# A nanobody on a glyoxalase helix and its neighboring loop

The starting design is a 122-residue nanobody that lays its framework and CDR2 across a helix of the target, a glyoxalase from Actinomycetes, while CDR3 runs along the loop that follows. The structures are all models, and every verdict on binding is a prediction drawn from them, not a measurement.

The target sequence: MTTLYVLDIPEFDDLVRVARDTGYGIRSAGDYVEVTADGPLVLARDAVGARPAIWFAALTGGYSGRLVHLDEDELCLDEG

The starting nanobody: QVQLQESGGGLVQAGGSLRLSCAASGTIFRITNTGWYRQAPGKEREFVATILENGATYYADSVKGRFTISRDNAKNTVYLQMNSLKPEDTAVYYCAVAAGRYGAPGYYYSYWGQGTQVTVSS

This is the structural model for those sequences.
């Protein structure tokens, strides 16, 4: 299971929405939204529509799994 | 365990400058990014700036051109140089880092400082 912990601030709302629409598990946990995948967790920047500053800040909440990459196009975590 | 300590806050007149520091201590293993966030009374916490492991930097539009994030890897310290300060910059400033821990490969945890108050007077 792969988990991304997204800081619950307005700047990340579109990321959470896209994660939910993709079918990942979504759970609020205090100051964070937990995004969970059974397997790889992949988000496309163009789907999220995030400006670069917000996109590259997305990992600040932490994660469980292996960061495969975060670039201008895609965030990819897997189980390692 | 990672502990973060912010410092450098205080009271300053509009147009002035402050430099915040975020010093990390403890058993640190690979930091993926460090960011600054701020929260004014009655408002939600908002993004200010981030610096990635590879050194790339990004800023909120409201601070771009006035604030500079930088890092000293030898000291495990990240700085936020704040110039041309405005009353609207008044907030508690928090640093946050996503970092791995020894003994838990593949896991990256978020660590936050307790915050430092910045007050900008007219």
């Amino acid at each position: 299971m792969t988990t991304l912990y997204v800081l619950d601030i307005p700047e990340f709302d579109d990321l959470v929405r896209v994660a939910r629409d993709t079918g990942y598990g979504i759970r609020s946990a205090g100051d964070y939204v937990e995004v969970t995948a059974d397997g790889p967790l992949v988000l496309a920047r163009d789907a999220v529509g995030a400006r670069p500053a917000i996109w590259f800040a997305a990992l600040t909440g932490g994660y469980s799994g292996r960061l495969v990459h975060l670039d201008e196009d895609e965030l990819c975590l897997d189980e390692g | 365990q990672v502990q973060l300590q912010e410092s450098g806050g205080g009271l300053v007149q509009a147009g002035g400058s402050l430099r915040l520091s975020c010093a990390a201590s403890g058993t640190i293993f690979r930091i993926t990014n460090t960011g600054w966030y701020r929260q004014a009374p009655g408002k939600e916490r908002e993004f200010v700036a981030t610096i990635l492991e590879n050194g790339a930097t990004y800023y909120a539009d409201s601070v771009k051109g006035r604030f500079t994030i930088s890092r000293d890897n030898a000291k495990n310290t990240v700085y936020l140089q704040m110039n041309s300060l405005k009353p609207e910059d008044t907030a508690v400033y928090y640093c946050a880092v996503a970092a791995g821990r020894y003994g838990a490969p593949g896991y990256y945890y978020s660590y936050w400082g307790q915050g430092t108050q910045v007050t900008v007077s007219s």

Residues are numbered sequentially along each chain, without an antibody numbering scheme. The binder's F47, T50, L52 and Y58 cover the helical stretch from target P52 to A57, while its N33, Y37, A98 and S110 gather around target T60. Binder G106 and Y108 pair backbone to backbone with target G65 and Y63. Farther out, binder W112 rests on target L7, and binder D61 forms a salt bridge with target R51.

Each mutant makes one replacement in the incumbent, the best design up to that point, and is compared with it.

## The helix face and the adjoining loop

Does T50M leave the target bound more firmly? No, less firmly, by prediction. The binder's T50, in CDR2, sits against target A57, and with methionine the model finds no reliable pose. A long side chain may not fit so close to the helix.

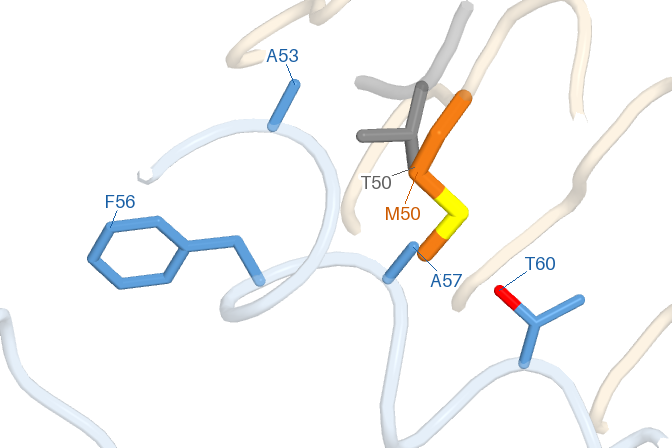
T50M near target A53, F56, A57 and T60, with the old side chain in gray, the new one in orange and the target's residues in blue. Throughout, dashed lines are the polar contacts of just the one model drawn; the text goes by what most predictions agree on, which may be fewer bonds.

Would Y107L tighten or loosen the grip? Neither, the prediction suggests. The CDR3 tyrosine lies on target S64, whereas leucine only grazes Y63 and S64. Other contacts shuffle, with binder T50 taking up a hydrogen bond to target T60 as binder N33 and Y37 lose theirs. The ring seems dispensable, but with nothing gained, the incumbent stays.

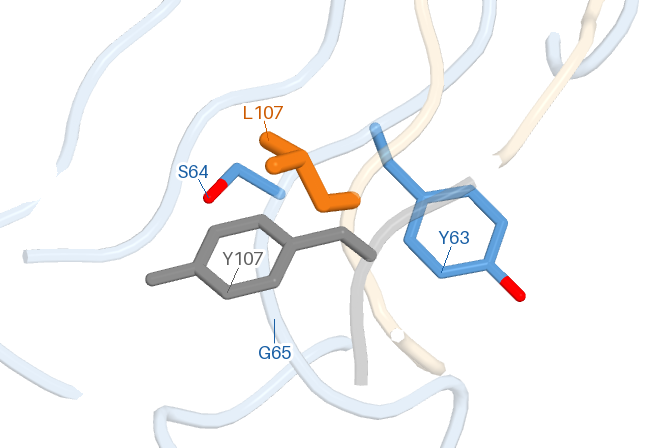
Y107L beside target Y63, S64 and G65.

Is S110Q worth making? Probably not, as binding is predicted to fall steeply. This CDR3 serine nestles against target G61 and hydrogen-bonds to Y32 and the backbone of T60. The mutant has no trustworthy pose. Glutamine can also form hydrogen bonds, but is probably too long to make them here.

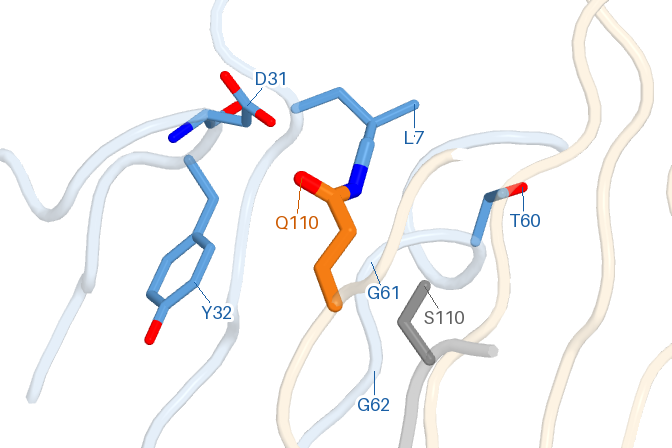
S110Q among target L7, D31, Y32, T60, G61 and G62.

Would L52G help or hurt the interaction? It is expected to hurt. The binder's L52, in CDR2, leans on target F56, and the glycine mutant's placement is uncertain. Removing the side chain presumably takes hydrophobic cover away from that ring.

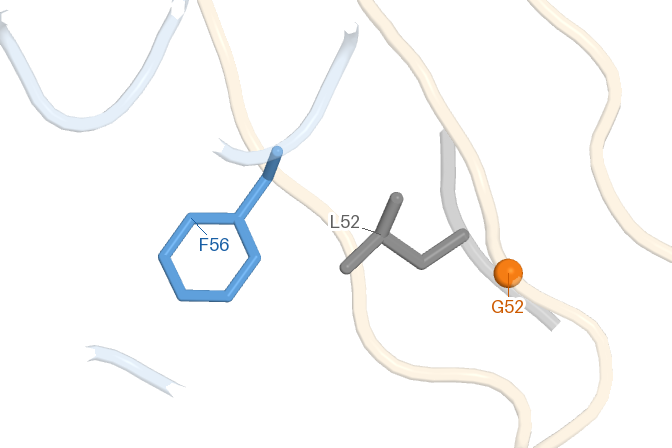
L52G opposite target F56.

Is binding impaired by Y58A? Yes, according to the prediction. The CDR2 tyrosine spreads across target P52, A53 and F56, while the alanine mutant cannot be placed with confidence. A methyl group is unlikely to cover so broad a nonpolar patch.

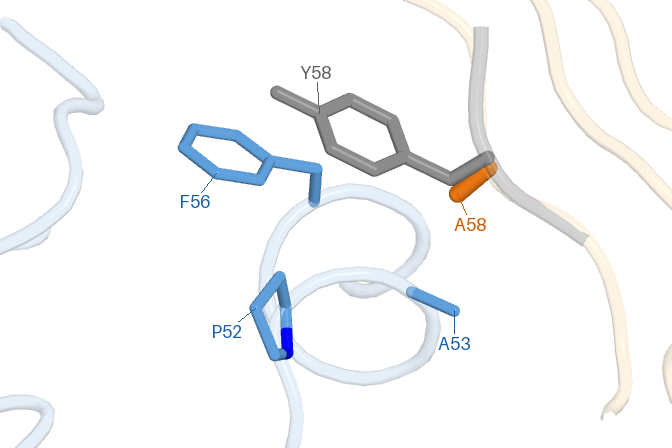
Y58A, laid onto the earlier design's pose, with target P52, A53 and F56.

Does N33S reduce the binder's hold? Yes, the computed hold weakens. The binder's N33, in CDR1, hydrogen-bonds to target T60, and serine yields no dependable pose. The shorter side chain may simply fall short of the target surface.

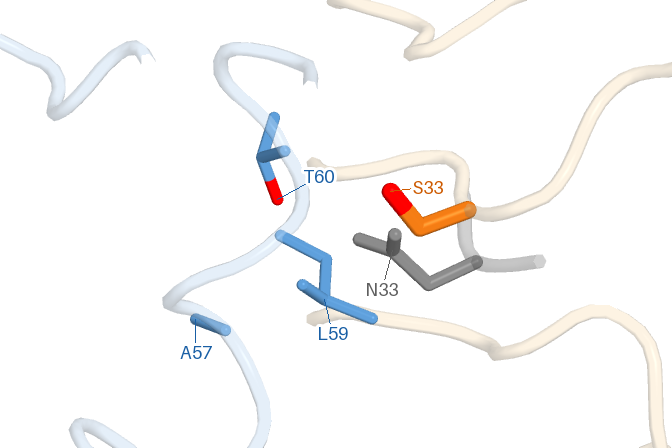
N33S near target A57, L59 and T60.

Is the target held more firmly with T50R? No, the prediction is far weaker binding. Where threonine fits against target A57, arginine leaves the pose unresolved. Like methionine it is long, and it also brings a charge to a largely nonpolar face, which may explain the larger loss.

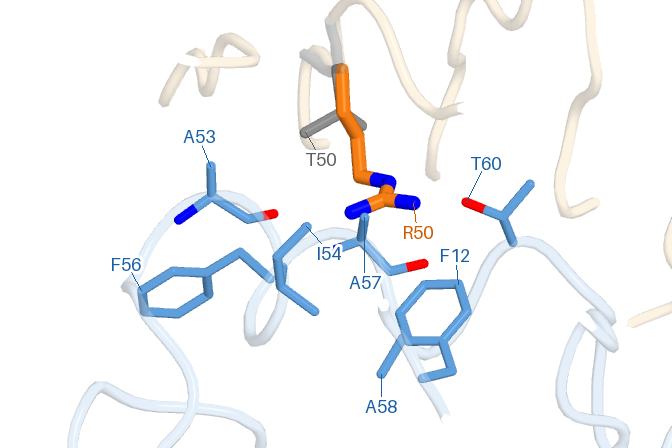
T50R, laid onto the earlier design's pose, among target F12, A53, I54, F56, A57 and T60.

Does S110T tighten the grip or loosen it? It loosens it, in the model. Threonine keeps the hydroxyl that serine offers to target Y32 and T60, yet no convincing pose emerges. Even one extra methyl group seems too much beside target G61.

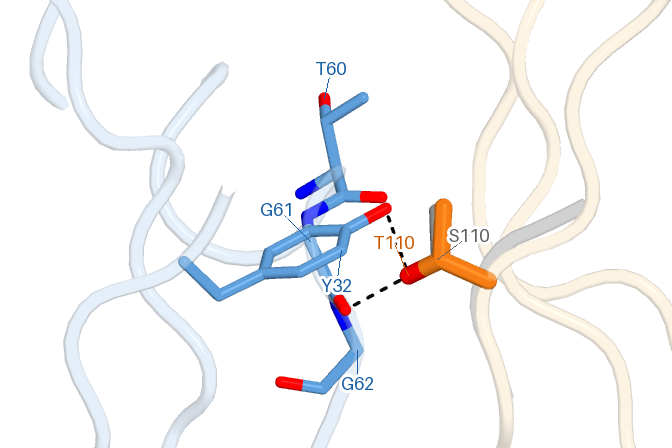
S110T with target Y32, T60, G61 and G62.

## Around target G65 and T60

How about G106L, is it worth it? Probably, yes: a gain in binding is predicted. Glycine at this CDR3 position offers only a backbone hydrogen bond to target G65. Leucine keeps that bond and adds packing against G65 and R66, plausibly using the nonpolar stem of the arginine. This mutant becomes the incumbent.

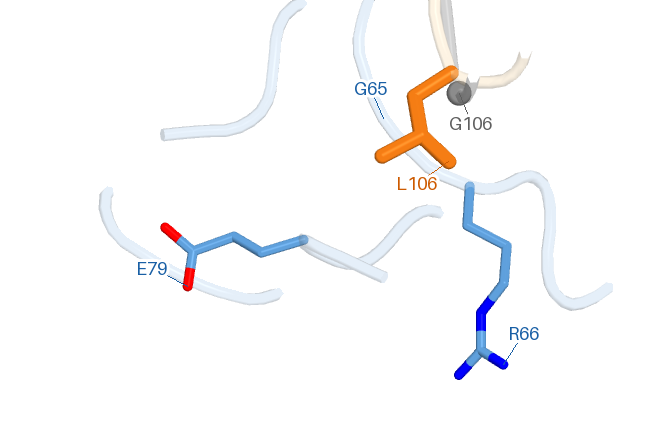
G106L beside target G65, R66 and E79.

Does A98V help or hurt? It helps, by prediction. Both alanine and valine at this CDR3 position contact target T60, and in the mutant, binder W112 packs against T60 too. The larger side chain probably makes for a snugger fit around the threonine. V98 joins L106 in the incumbent.

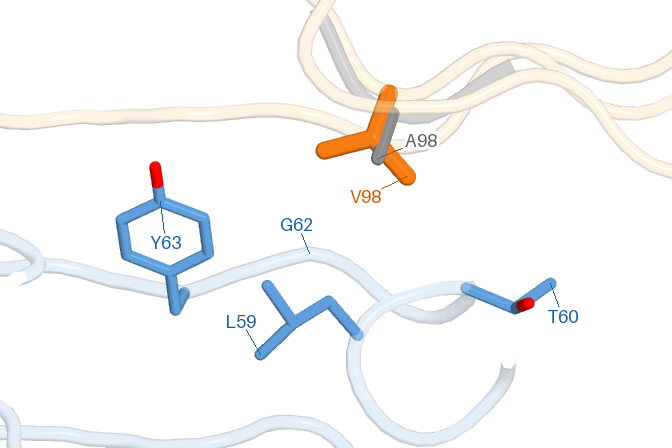
A98V near target L59, T60, G62 and Y63.

## The tyrosines of CDR2 and CDR3

Does Y58I impair binding? Yes, and the predicted loss is large. Tyrosine's contacts with target P52, A53 and F56 give way to a pose too uncertain to read. Hydrophobicity alone appears insufficient, perhaps because branched isoleucine cannot lie across the helix as a flat ring does.

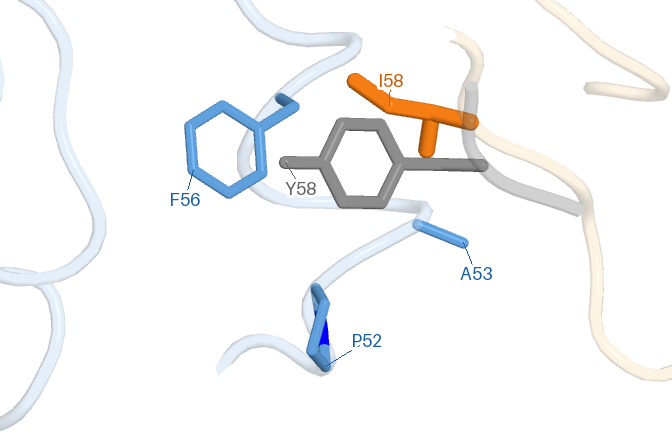
Y58I facing target P52, A53 and F56.

May I ask whether Y108L reduces the hold on the target? It does, sharply, in the prediction. Like the CDR3 tyrosine it replaces, leucine packs against target Y63 and keeps the backbone hydrogen bond to it. The contacts alone do not explain the drop, though a ring may suit Y63 better than an aliphatic chain.

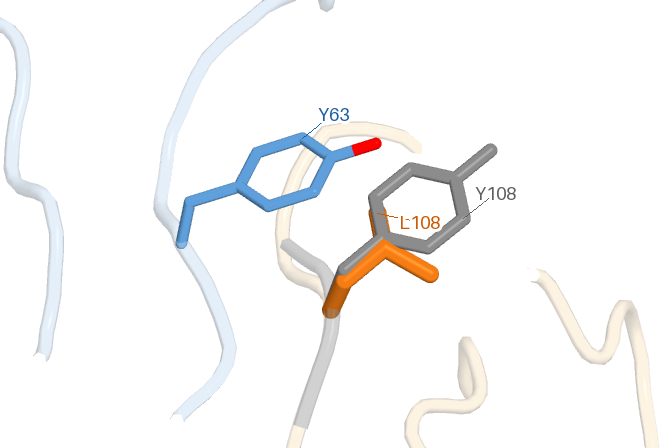
Y108L against target Y63.

Would Y108I bind the target more firmly than the incumbent does? No, less firmly, the model says. Isoleucine also preserves the backbone bond and packing with target Y63, but binder L106 loses its packing on target G65 and R66. The side chain at 108 may help position the nearby stretch of CDR3.

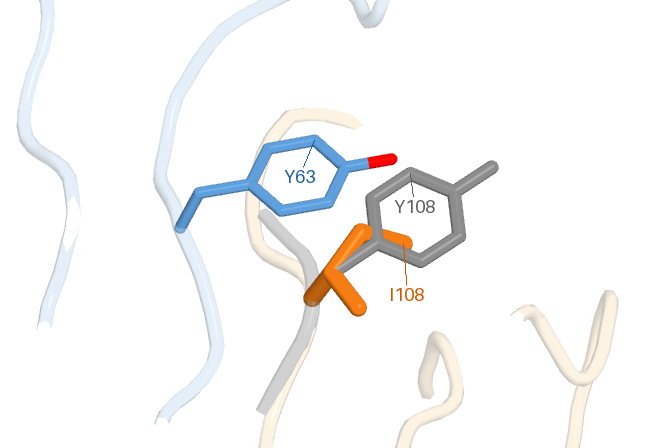
Y108I against target Y63.

Will Y58N tighten or loosen the grip? It is predicted to loosen it greatly. Asparagine still touches target A53 and F56 but no longer reaches P52. Elsewhere, binder V98 picks up target Y63, while binder F47 loses a backbone hydrogen bond to target E11, and binder E46 is no longer close to that like charge. A small polar amide is probably poor cover for the patch the ring occupied.

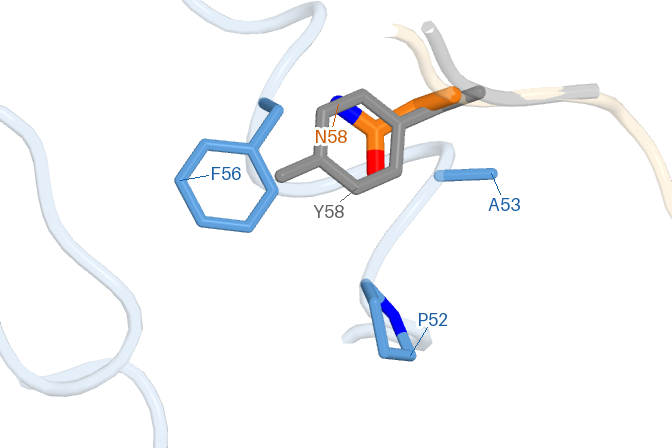
Y58N facing target P52, A53 and F56.

Is Y108F worthwhile? Not for binding, where no real change is expected. Phenylalanine keeps both the backbone bond and the packing with target Y63. Set beside leucine and isoleucine, this suggests that the ring matters and the hydroxyl does not. The incumbent keeps its tyrosine.

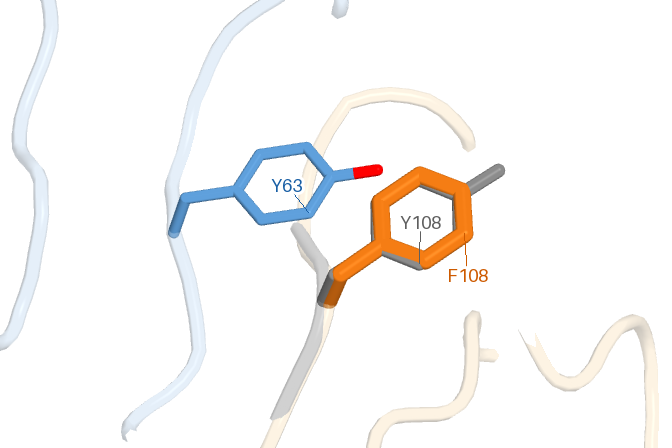
Y108F against target Y63.

## Along the loop and at the end of the helix

Would L106V help the interaction or hurt it? Hurt it, by prediction. Valine retains leucine's backbone bond and packing with target G65 but loses R66. It is one carbon shorter, and that reach seems to count.

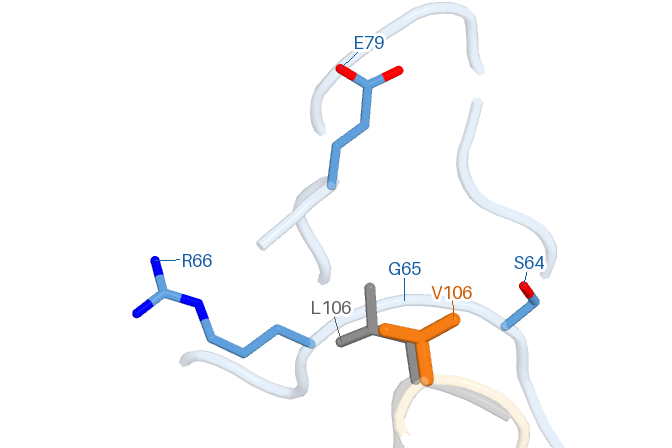
L106V beside target S64, G65, R66 and E79.

Is binding impaired by S110Y? Yes, severely, in the model. In the incumbent, serine bonds to the backbone of target T60 and sits against G61, while the tyrosine mutant finds no credible pose. All three larger residues tried here fare worse, which points to a cramped site.

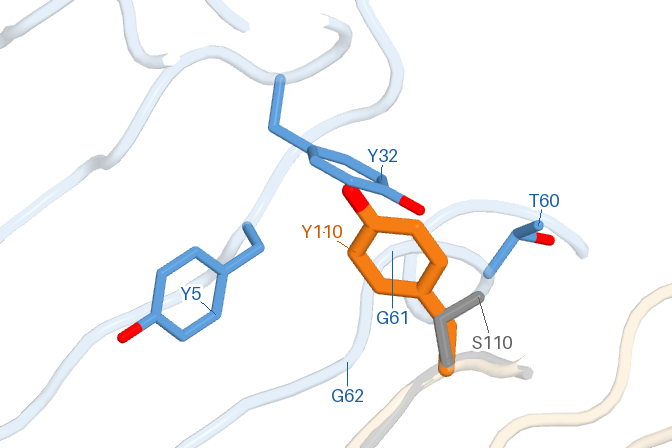
S110Y, laid onto the earlier design's pose, among target Y5, Y32, T60, G61 and G62.

Does L106D weaken the hold? Yes, a weaker hold is predicted. Aspartate keeps the backbone bond and packing with target G65, but gives up leucine's contact with R66 and forms no salt bridge in exchange. As with valine, the lost packing is the likely cost, and an opposite charge near the arginine does not make up for it.

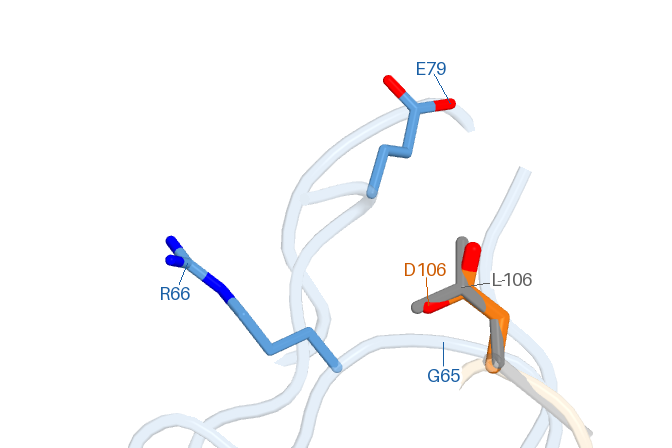
L106D beside target G65, R66 and E79.

I'm curious whether N33L leaves the target bound more firmly. Yes, more firmly, by prediction. In the incumbent, this CDR1 asparagine no longer has its original hydrogen bond and only brushes target F56, L59 and T60. Leucine packs against L59, and binder V98 gains contact with target Y63. Together with the serine result, this suggests that filling the space matters more than polarity. The replacement is kept.

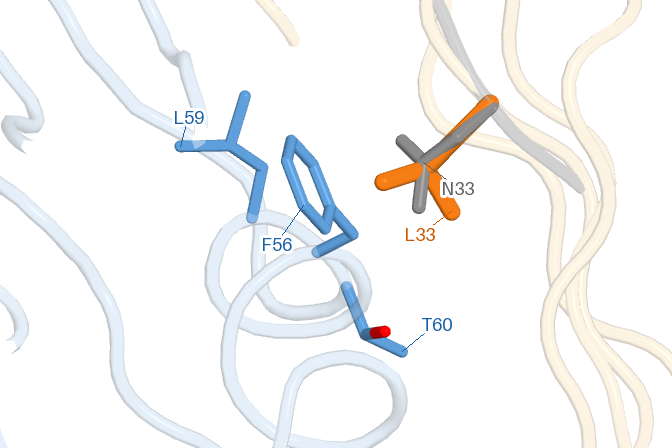
N33L near target F56, L59 and T60.

## What this target wants

The best design combines G106L, A98V and N33L. It is predicted to bind far better than the start, with a confidently modeled interface.

Its sequence: QVQLQESGGGLVQAGGSLRLSCAASGTIFRITLTGWYRQAPGKEREFVATILENGATYYADSVKGRFTISRDNAKNTVYLQMNSLKPEDTAVYYCAVVAGRYGAPLYYYSYWGQGTQVTVSS

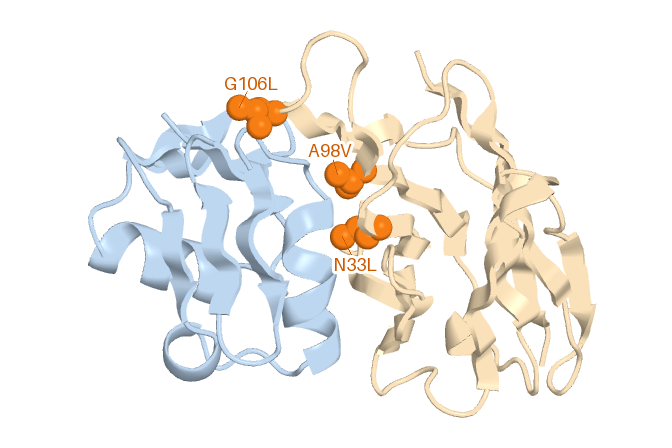
The whole final complex, with the target in pale blue, the binder in pale orange and the side chains that differ from the start as orange spheres.

The predictions favor added nonpolar packing of moderate size: leucine at binder 33 against target L59, valine at 98 against T60 and Y63, and leucine at 106, long enough to reach R66. Serine at 33 and valine or aspartate at 106 give ground.

They also favor keeping the binder's existing cover. Y58 spans target P52, A53 and F56 better than any substitute tried, and L52 beside it should not be stripped to glycine. Binder 108 wants an aromatic ring against target Y63, either tyrosine or phenylalanine, while 107 tolerates leucine. The CDR3 backbone bonds to target Y63 and G65 persist even in weaker mutants, so they are not enough alone. Framework residues Y37, E44, F47, D61 and W112 complete the modeled interface, though no mutant tests them.

Where the fit looks close, the predictions favor small side chains. Keep threonine at binder 50 over long methionine or arginine, and keep serine at 110, where even threonine is expected to cost binding.